# Minibinder variants against a DUF424 domain-containing protein

The target was a DUF424 domain-containing protein from Archaea.

Target sequence: MYAKKHVKTIDDGSKRSVLALCDATVLGKVLEEGKVFLDLKTNAGFYNGTLVKPLQAQTMLEEALVDAHCSINAVGEKSVSCLAKALPSFKPEKTKSVQGVPHAHVYRV

Starting binder sequence: QSIAELERMLDDLADQIKDQQKKIHRMIQSGKSSKAELRAAAKELNRLIIEFLRVEKRLLGGGVKEIIVSEGFQPVYIPDGEEYLPYFNIQ

In silico complex, binder last:
């Protein structure tokens, strides 16, 4: 899996971050089904950070989830499985797949 | 505002978000759009996603601290710099 953390200071001076996690096998694909357009080719730079193993990805996800200003973008079966282990309220069987690729965003509200 | 009305609003927003994502994809592939045009298109995408999340929050009730979606909401990514934001400004 590829993992990349993005950090930005927003207009009110606070910081927001996104942990981007993607299965290496789906990076560079453009996927479309129904109302979903999943462009991992144009947006490849959002994910193409550090290559990580499942346990490393789960630790990164757990750390991201304790930060109320960190959102998560996870793409692929392995990435979504790691998210489900880190977030007990998340049920991967309820996620939509696009051309067999599951995808989930966790937005902080 | 009924649950059915909120669900229809989400469906409509999902269609608009997909259309905007495909517009941005075409703008990038063509190479003909200015940075200002891409930034404006990315801001519109962010506005639509924020509206989607606001409607979703109303469906879920007032106690939620996160919203999990599988609607394929990819940010417009540009390397860390000045032009585009890879995240959403959600309350």
């Amino acid at each position: 899996m590829y993992a990349k953390k993005h950090v930005k200071t927003i207009d009110d001076g606070s910081k927001r971050s996104v942990l981007a996690l993607c299965d290496a096998t789906v990076l560079g694909k453009v996927l479309e089904e129904g109302k979903v357009f999943l462009d991992l080719k144009t947006n490849a730079g959002f994910y193409n950070g550090t290559l990580v193993k499942p346990l490393q990805a789960q630790t990164m996800l757990e750390e991201a989830l304790v930060d109320a200003h960190c959102s998560i973008n996870a793409v692929g079966e392995k990435s979504v499985s790691c998210l489900a282990k880190a977030l007990p309220s998340f049920k991967p069987e309820k996620t939509k797949s696009v051309q067999g690729v599951p995808h989930a965003h966790v937005y902080r509200v | 505002q009924s649950i059915a009305e909120l669900e229809r609003m989400l469906d409509d927003l999902a269609d608009q978000i997909k259309d905007q994502q495909k517009k941005i994809h075409r703008m990038i592939q063509s190479g003909k759009s200015s940075k200002a045009e891409l930034r404006a298109a990315a801001k519109e995408l962010n506005r639509l996603i924020i509206e989607f999340l606001r409607v979703e929050k109303r469906l879920l009730g007032g106690g939620v601290k996160e919203i999990i979606v599988s609607e394929g909401f990819q940010p417009v990514y540009i390397p860390d710099g000045e032009e585009y934001l890879p995240y959403f400004n959600i309350q």

All structures and binding outcomes described here were computed, not measured.

## 1. E66M

Binder E66, in the first strand, lay against target V106. With E66M, the modelled complex seemed more tightly bound, and this design became the current lead. M66 kept the V106 contact, and an uncharged, hydrophobic side chain probably suited that valine better than a carboxylate did.

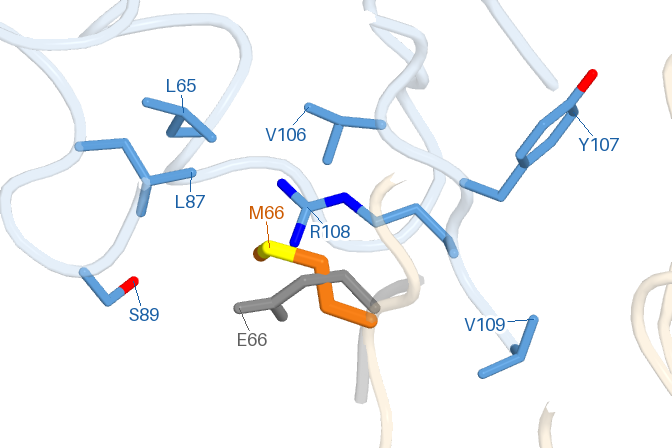
E66M near target L87, V106 and R108, with the old side chain gray, the new one orange and target residues blue. Here and below, any dashes link polar atoms that lie close in one sampled model; the text follows the consensus of the predictions, so the two can differ.

## 2. S70D, F73L, Y87F

In the binder's loops, S70 touched target T95, K96 and H103; F73 met Y107 and made a backbone hydrogen bond to N73; and Y87 rested on K8 and R16. With all three changes introduced, predicted affinity held steady, and the lead stayed. D70 traded a hydrogen bond to the target backbone at H103 for one at K96. The L73 backbone bonded to target H105 and Y107, and F87 lay along target R16, S17 and V18. These exchanges may have roughly balanced.

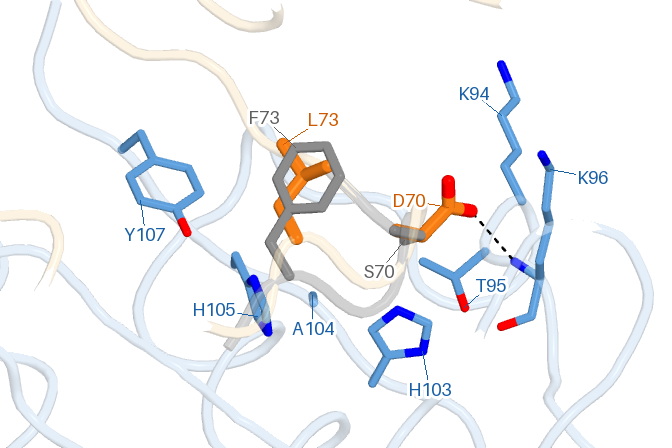
S70D and F73L with target T95, K96, H103, H105 and Y107.

## 3. F73L

Binder F73, which contacted target Y107 and N73, was next changed alone. F73L was predicted to preserve affinity and was not kept. Leucine still leaned on Y107, and its backbone hydrogen bond moved there from N73, suggesting that the aromatic ring was dispensable.

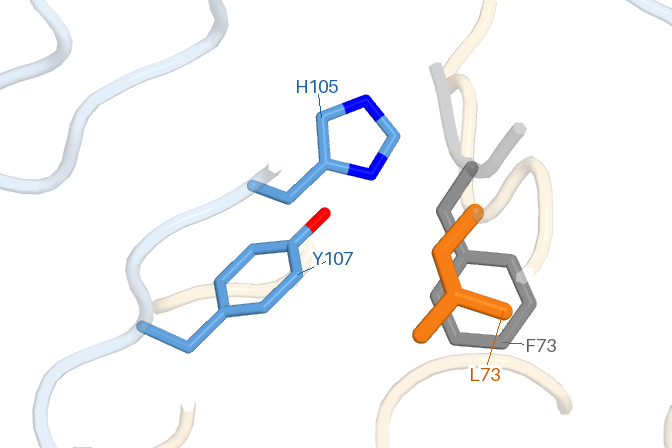
F73L beside target H105 and Y107.

## 4. Y77M

Binder Y77, in the second strand, covered target G45 and F46, with a backbone hydrogen bond to N43. The binder carrying Y77M matched the current lead in predicted binding and did not replace it. M77 lost the hydrogen bond but still covered both residues, apparently an adequate nonpolar substitute for the ring.

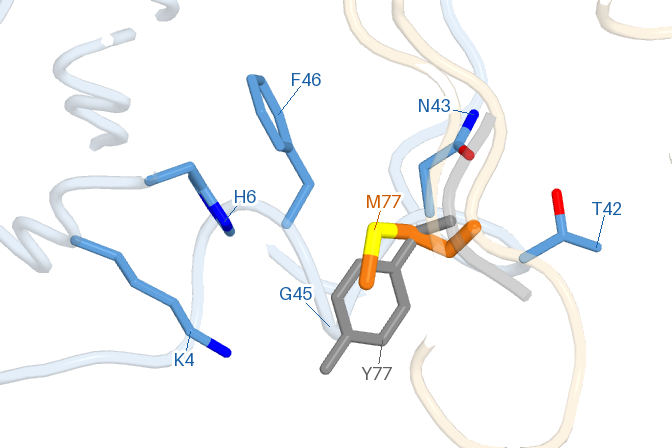
Y77M near target N43, G45 and F46.

## 5. L53F

Binder L53, in the second helix, pressed against target Y107. The sequence containing L53F was predicted to bind more loosely and was set aside. F53 still reached Y107, but binder F73 lost its contacts with target Y107 and N73. The larger side chain may have crowded F73 away from the tyrosine they shared.

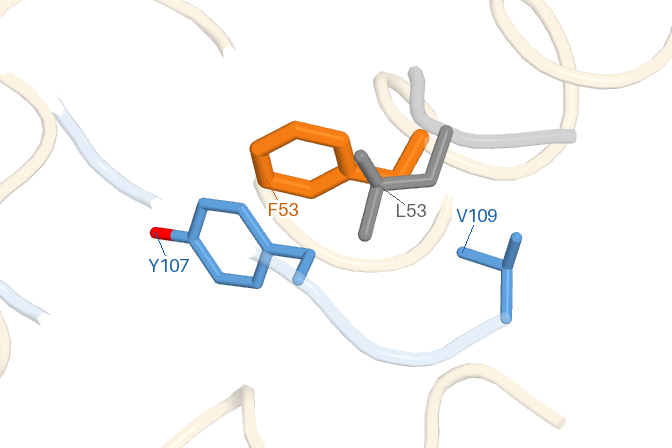
L53F with target Y107 and V109.

## 6. V64W, V69S, P75M

Binder V64 grazed target V109, and binder P75 sat on target F46. V69, in the binder's first strand, paired backbones with target H105 and touched Y107. With the three changes, the modelled complex seemed far more loosely bound, and the lead stood. The binder shifted: W64 and M75 had no stable target contact, S69 lost the pairing, and binder K65 lost its backbone bond to target V109. Disrupted strand pairing was a plausible cause, though no single change could be blamed.

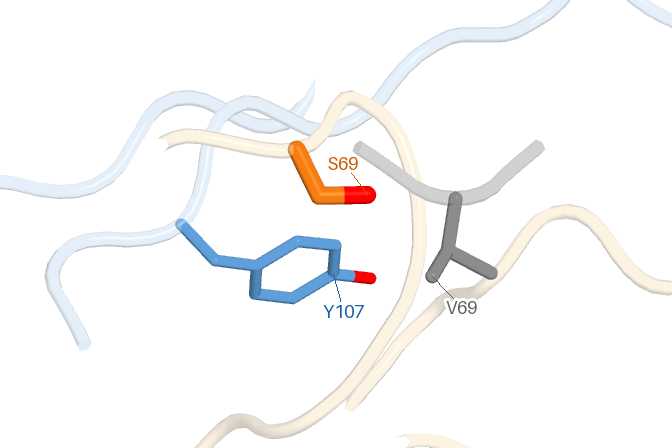
V69S near target Y107, with the old binder superimposed on the new pose.

## 7. L85A

Binder loop residue L85 touched target F46. With L85A introduced, computed affinity held steady, leaving the lead unchanged. Alanine only brushed target V18, so the leucine's contact with F46 seemed to contribute little on balance.

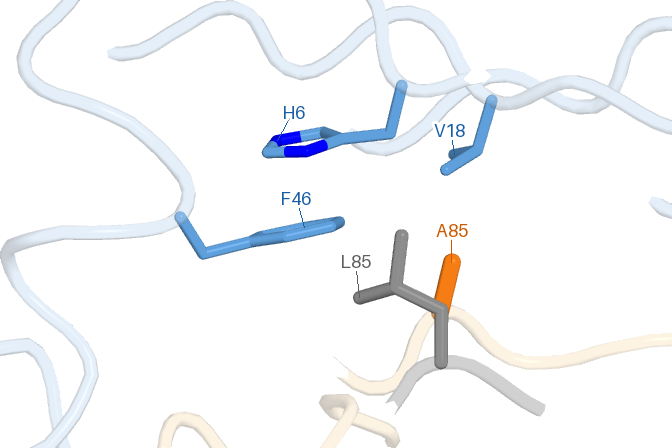
L85A with target H6, V18 and F46.

## 8. A14S, D15E, Y77Q

In the binder's first helix, A14 skimmed target K35 and D15 formed a salt bridge with it. Binder Y77 contacted target N43, G45 and F46. The variant was classed as affinity-preserving in the predictions and was not adopted. S14 settled against K35, E15 lost the salt bridge, and Q77 scarcely reached G45. New packing of binder Y84 against target H6 and F46 may have offset the losses.

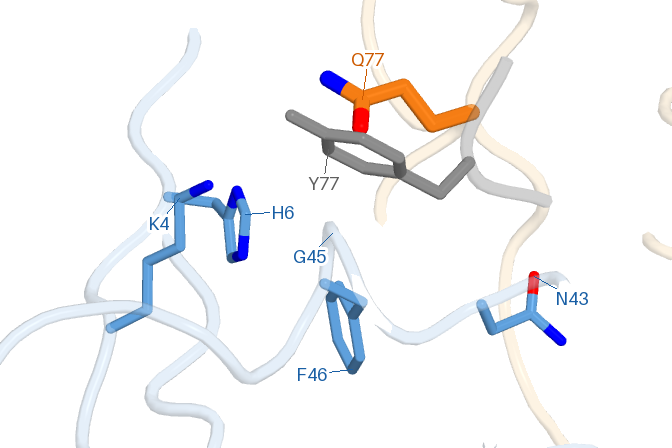
Y77Q near target H6, N43, G45 and F46.

## 9. K18N, I28N, L53Y

Binder K18, in the first helix, formed a salt bridge with target E32, bonded to the G34 backbone and lay along K35 through F37. Binder I28 and L53 touched target T42 and Y107, respectively. The design carrying all three changes underperformed the current lead in predicted binding and was dropped. N18 bonded to the target backbone at K35 and F37 but lost the salt bridge, N28 hydrogen-bonded to T42, and Y53 stayed on Y107. The lost charge could have mattered, as could a ring at position 53, given L53F.

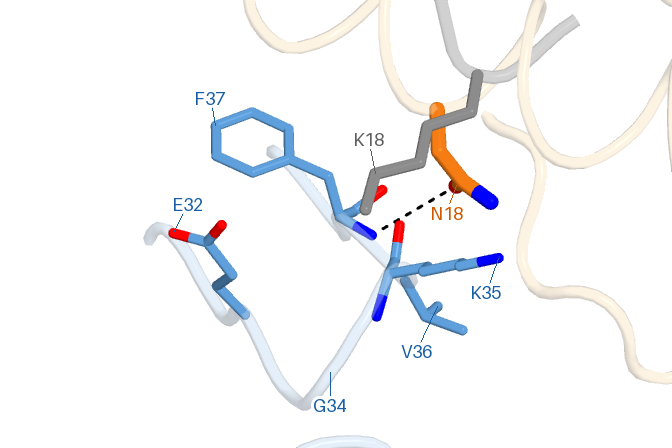
K18N with target E32, G34, K35 and F37.

## 10. V76T

Binder V76, in the second strand, made only glancing contact with target N43. The sequence containing V76T was predicted to bind about as tightly, and the lead remained. Threonine was equally peripheral, which probably explained why its hydroxyl made little difference.

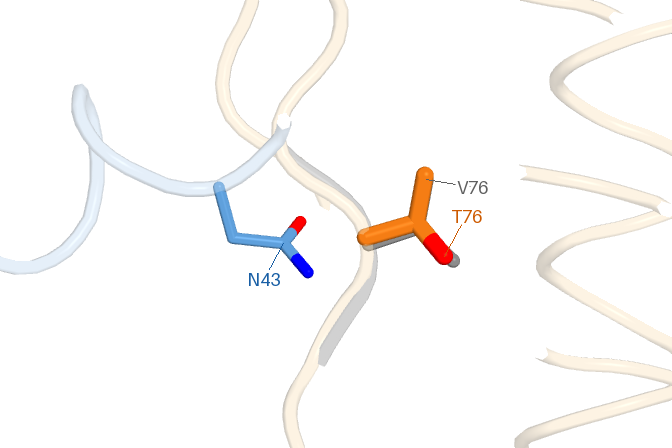
V76T beside target N43.

## 11. L53D, I67R, P75Y

Binder L53 and P75 rested on target Y107 and F46, respectively. I67, in the binder's first strand, paired backbones with Y107 and touched target V109. With these changes, the modelled complex seemed much more loosely bound, and none was kept. D53 and R67 made no lasting target contact, while Y75 lay against target H105. Placing charges at two hydrophobic contacts probably undermined the interface, although the individual effects were not separated.

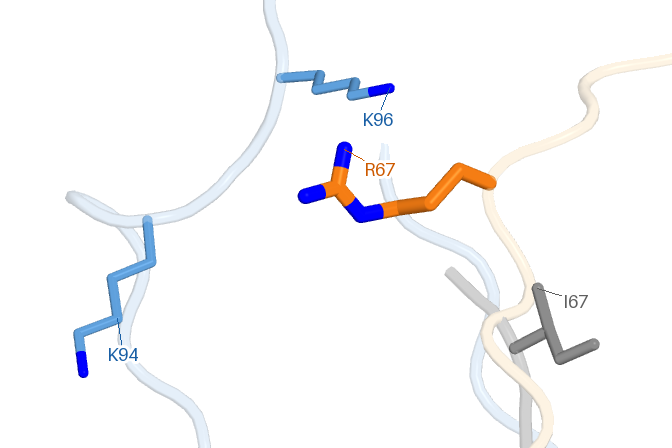
I67R with target K94 and K96, the old binder overlaid on the new pose.

## 12. F73L, Y77M, E83V

Binder F73 contacted target N73 and Y107, and binder Y77 met target N43, G45 and F46. E83, in the binder's third strand, touched and hydrogen-bonded to target H6. With the three changes introduced, predicted affinity rose, and the design became the current lead.

The L73 backbone bonded to target H105 and Y107, M77 retained the tyrosine's contacts, and V83 gave up the hydrogen bond but touched both H6 and F46. Since F73L and Y77M had each been neutral alone, nonpolar packing by V83 was a plausible explanation. E83V was never tested alone, however, and the gain may have required the combination.

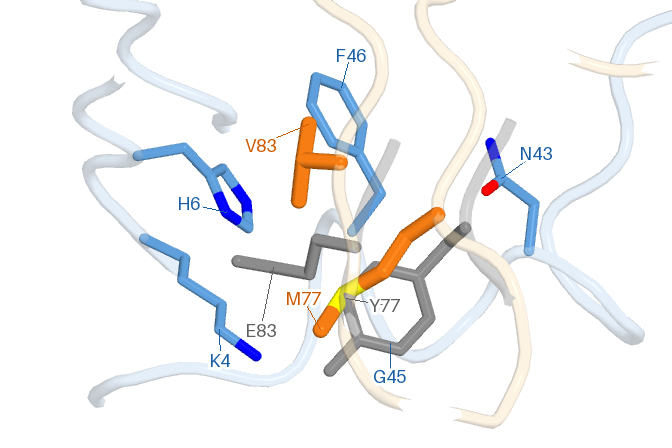
Y77M and E83V with target H6, N43, G45 and F46.

## 13. L85A

In the new lead, binder L85 lay against target K8, S17 and V18 rather than F46. Here L85A was predicted to enhance affinity, and it was carried forward. A85 hardly reached V18, but binder Q74, P75 and F88 gained contacts with target D39, N73 and H6, respectively, while binder Y87 and F88 lost some others. The smaller residue may have let the loops resettle. Its neutral result in design 7 suggested that the benefit depended on the surrounding sequence.

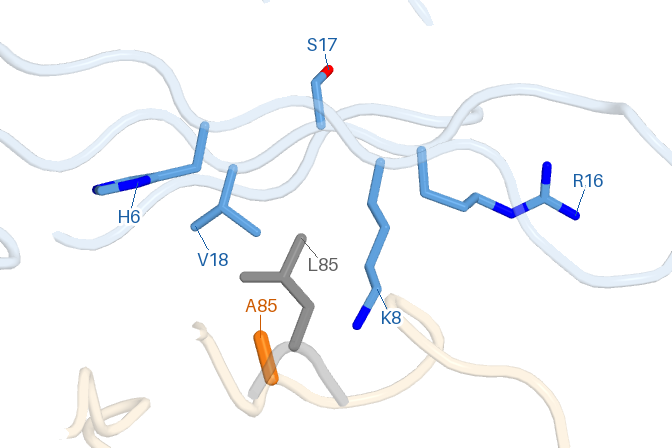
L85A near target K8, S17 and V18.

## 14. V64A

Binder loop residue V64 only brushed target V109. The binder carrying V64A equalled the current lead in modelled binding and was not retained. Alanine's contact was just as faint, consistent with a side chain that contributed little.

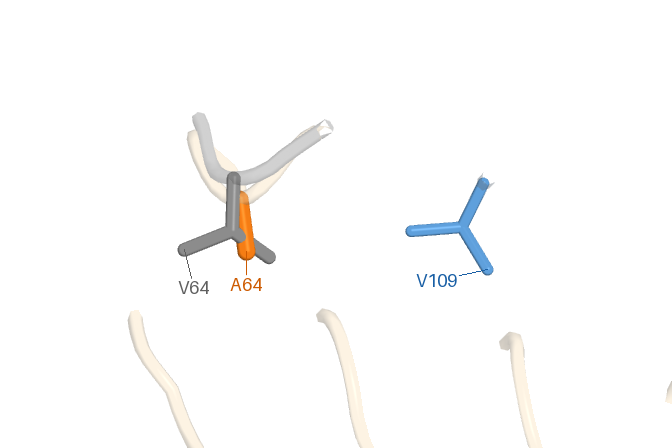
V64A beside target V109.

## 15. E71Q

Binder loop residue E71 formed a salt bridge with target K96. The sequence containing E71Q bound with about the same predicted tightness, so the lead stayed. Neutral Q71 lost the bridge and only skimmed target V36, K96, H103 and H105. The charge pair apparently added little, as is common for salt bridges competing with water.

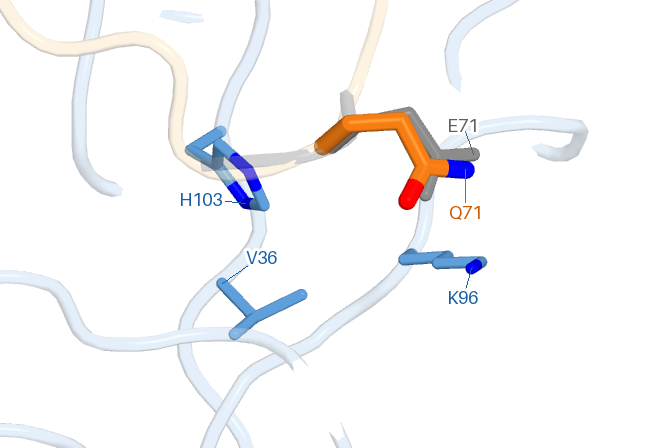
E71Q with target V36, K96 and H103.

## 16. S70D

Binder S70 touched target T95, K96 and H103, with a backbone hydrogen bond to the histidine. With S70D, the modelled complex seemed just as tightly bound, and serine was kept. D70 preserved that bond and added one to the K96 backbone, a gain perhaps cancelled by the cost of stripping water from a carboxylate.

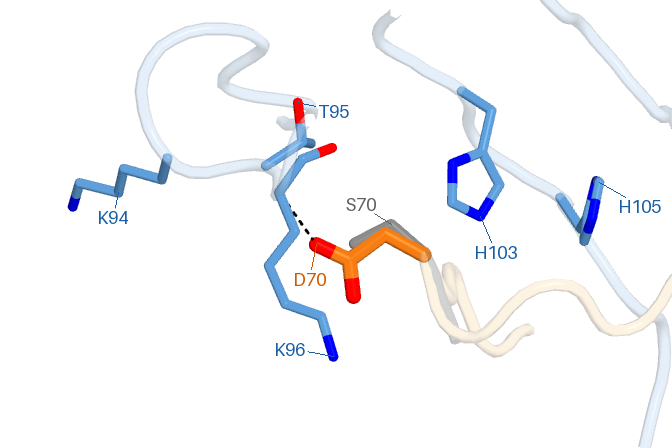
S70D near target T95, K96 and H103.

## The final design and what the target favored

Design 13 was the best overall. It carried E66M, F73L, Y77M, E83V and L85A, had a confidently modelled interface, and ranked far above the start in predicted binding.

Final sequence: QSIAELERMLDDLADQIKDQQKKIHRMIQSGKSSKAELRAAAKELNRLIIEFLRVEKRLLGGGVKMIIVSEGLQPVMIPDGEVYAPYFNIQ

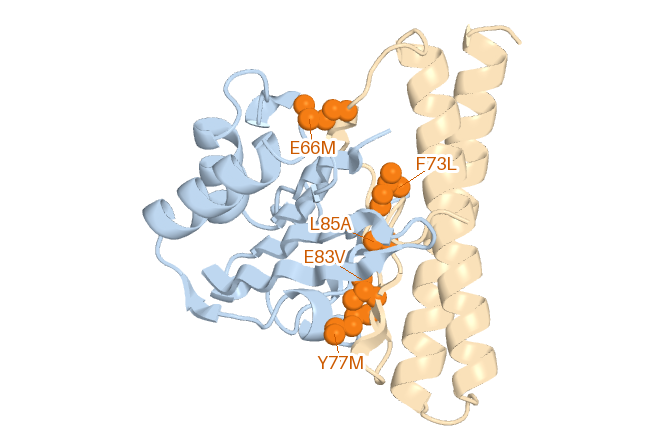
The final complex, with the target pale blue, the binder pale orange and side chains differing from the start as orange spheres.

The predictions favored a binder whose backbone at K65, I67 and V69 paired with target V109, Y107 and H105. Nonpolar side chains supported this strand: binder M66 and I68 on target V106, and leucines at binder positions 53 and 73 on target Y107. Around target F46, the favored arrangement combined nonpolar binder residues P75, M77 and V83 with a small residue at 85. The first helix presented positive K18 and K22 to target E32, and H25 to target D39 and T42, though none was tested singly.

Individual changes at binder positions 64, 70, 71 and 76 made little predicted difference. The predictions argued against an aromatic ring at 53 and, on the evidence of combined changes only, against charges at 53 and 67, serine at 69, and replacing K18 or P75.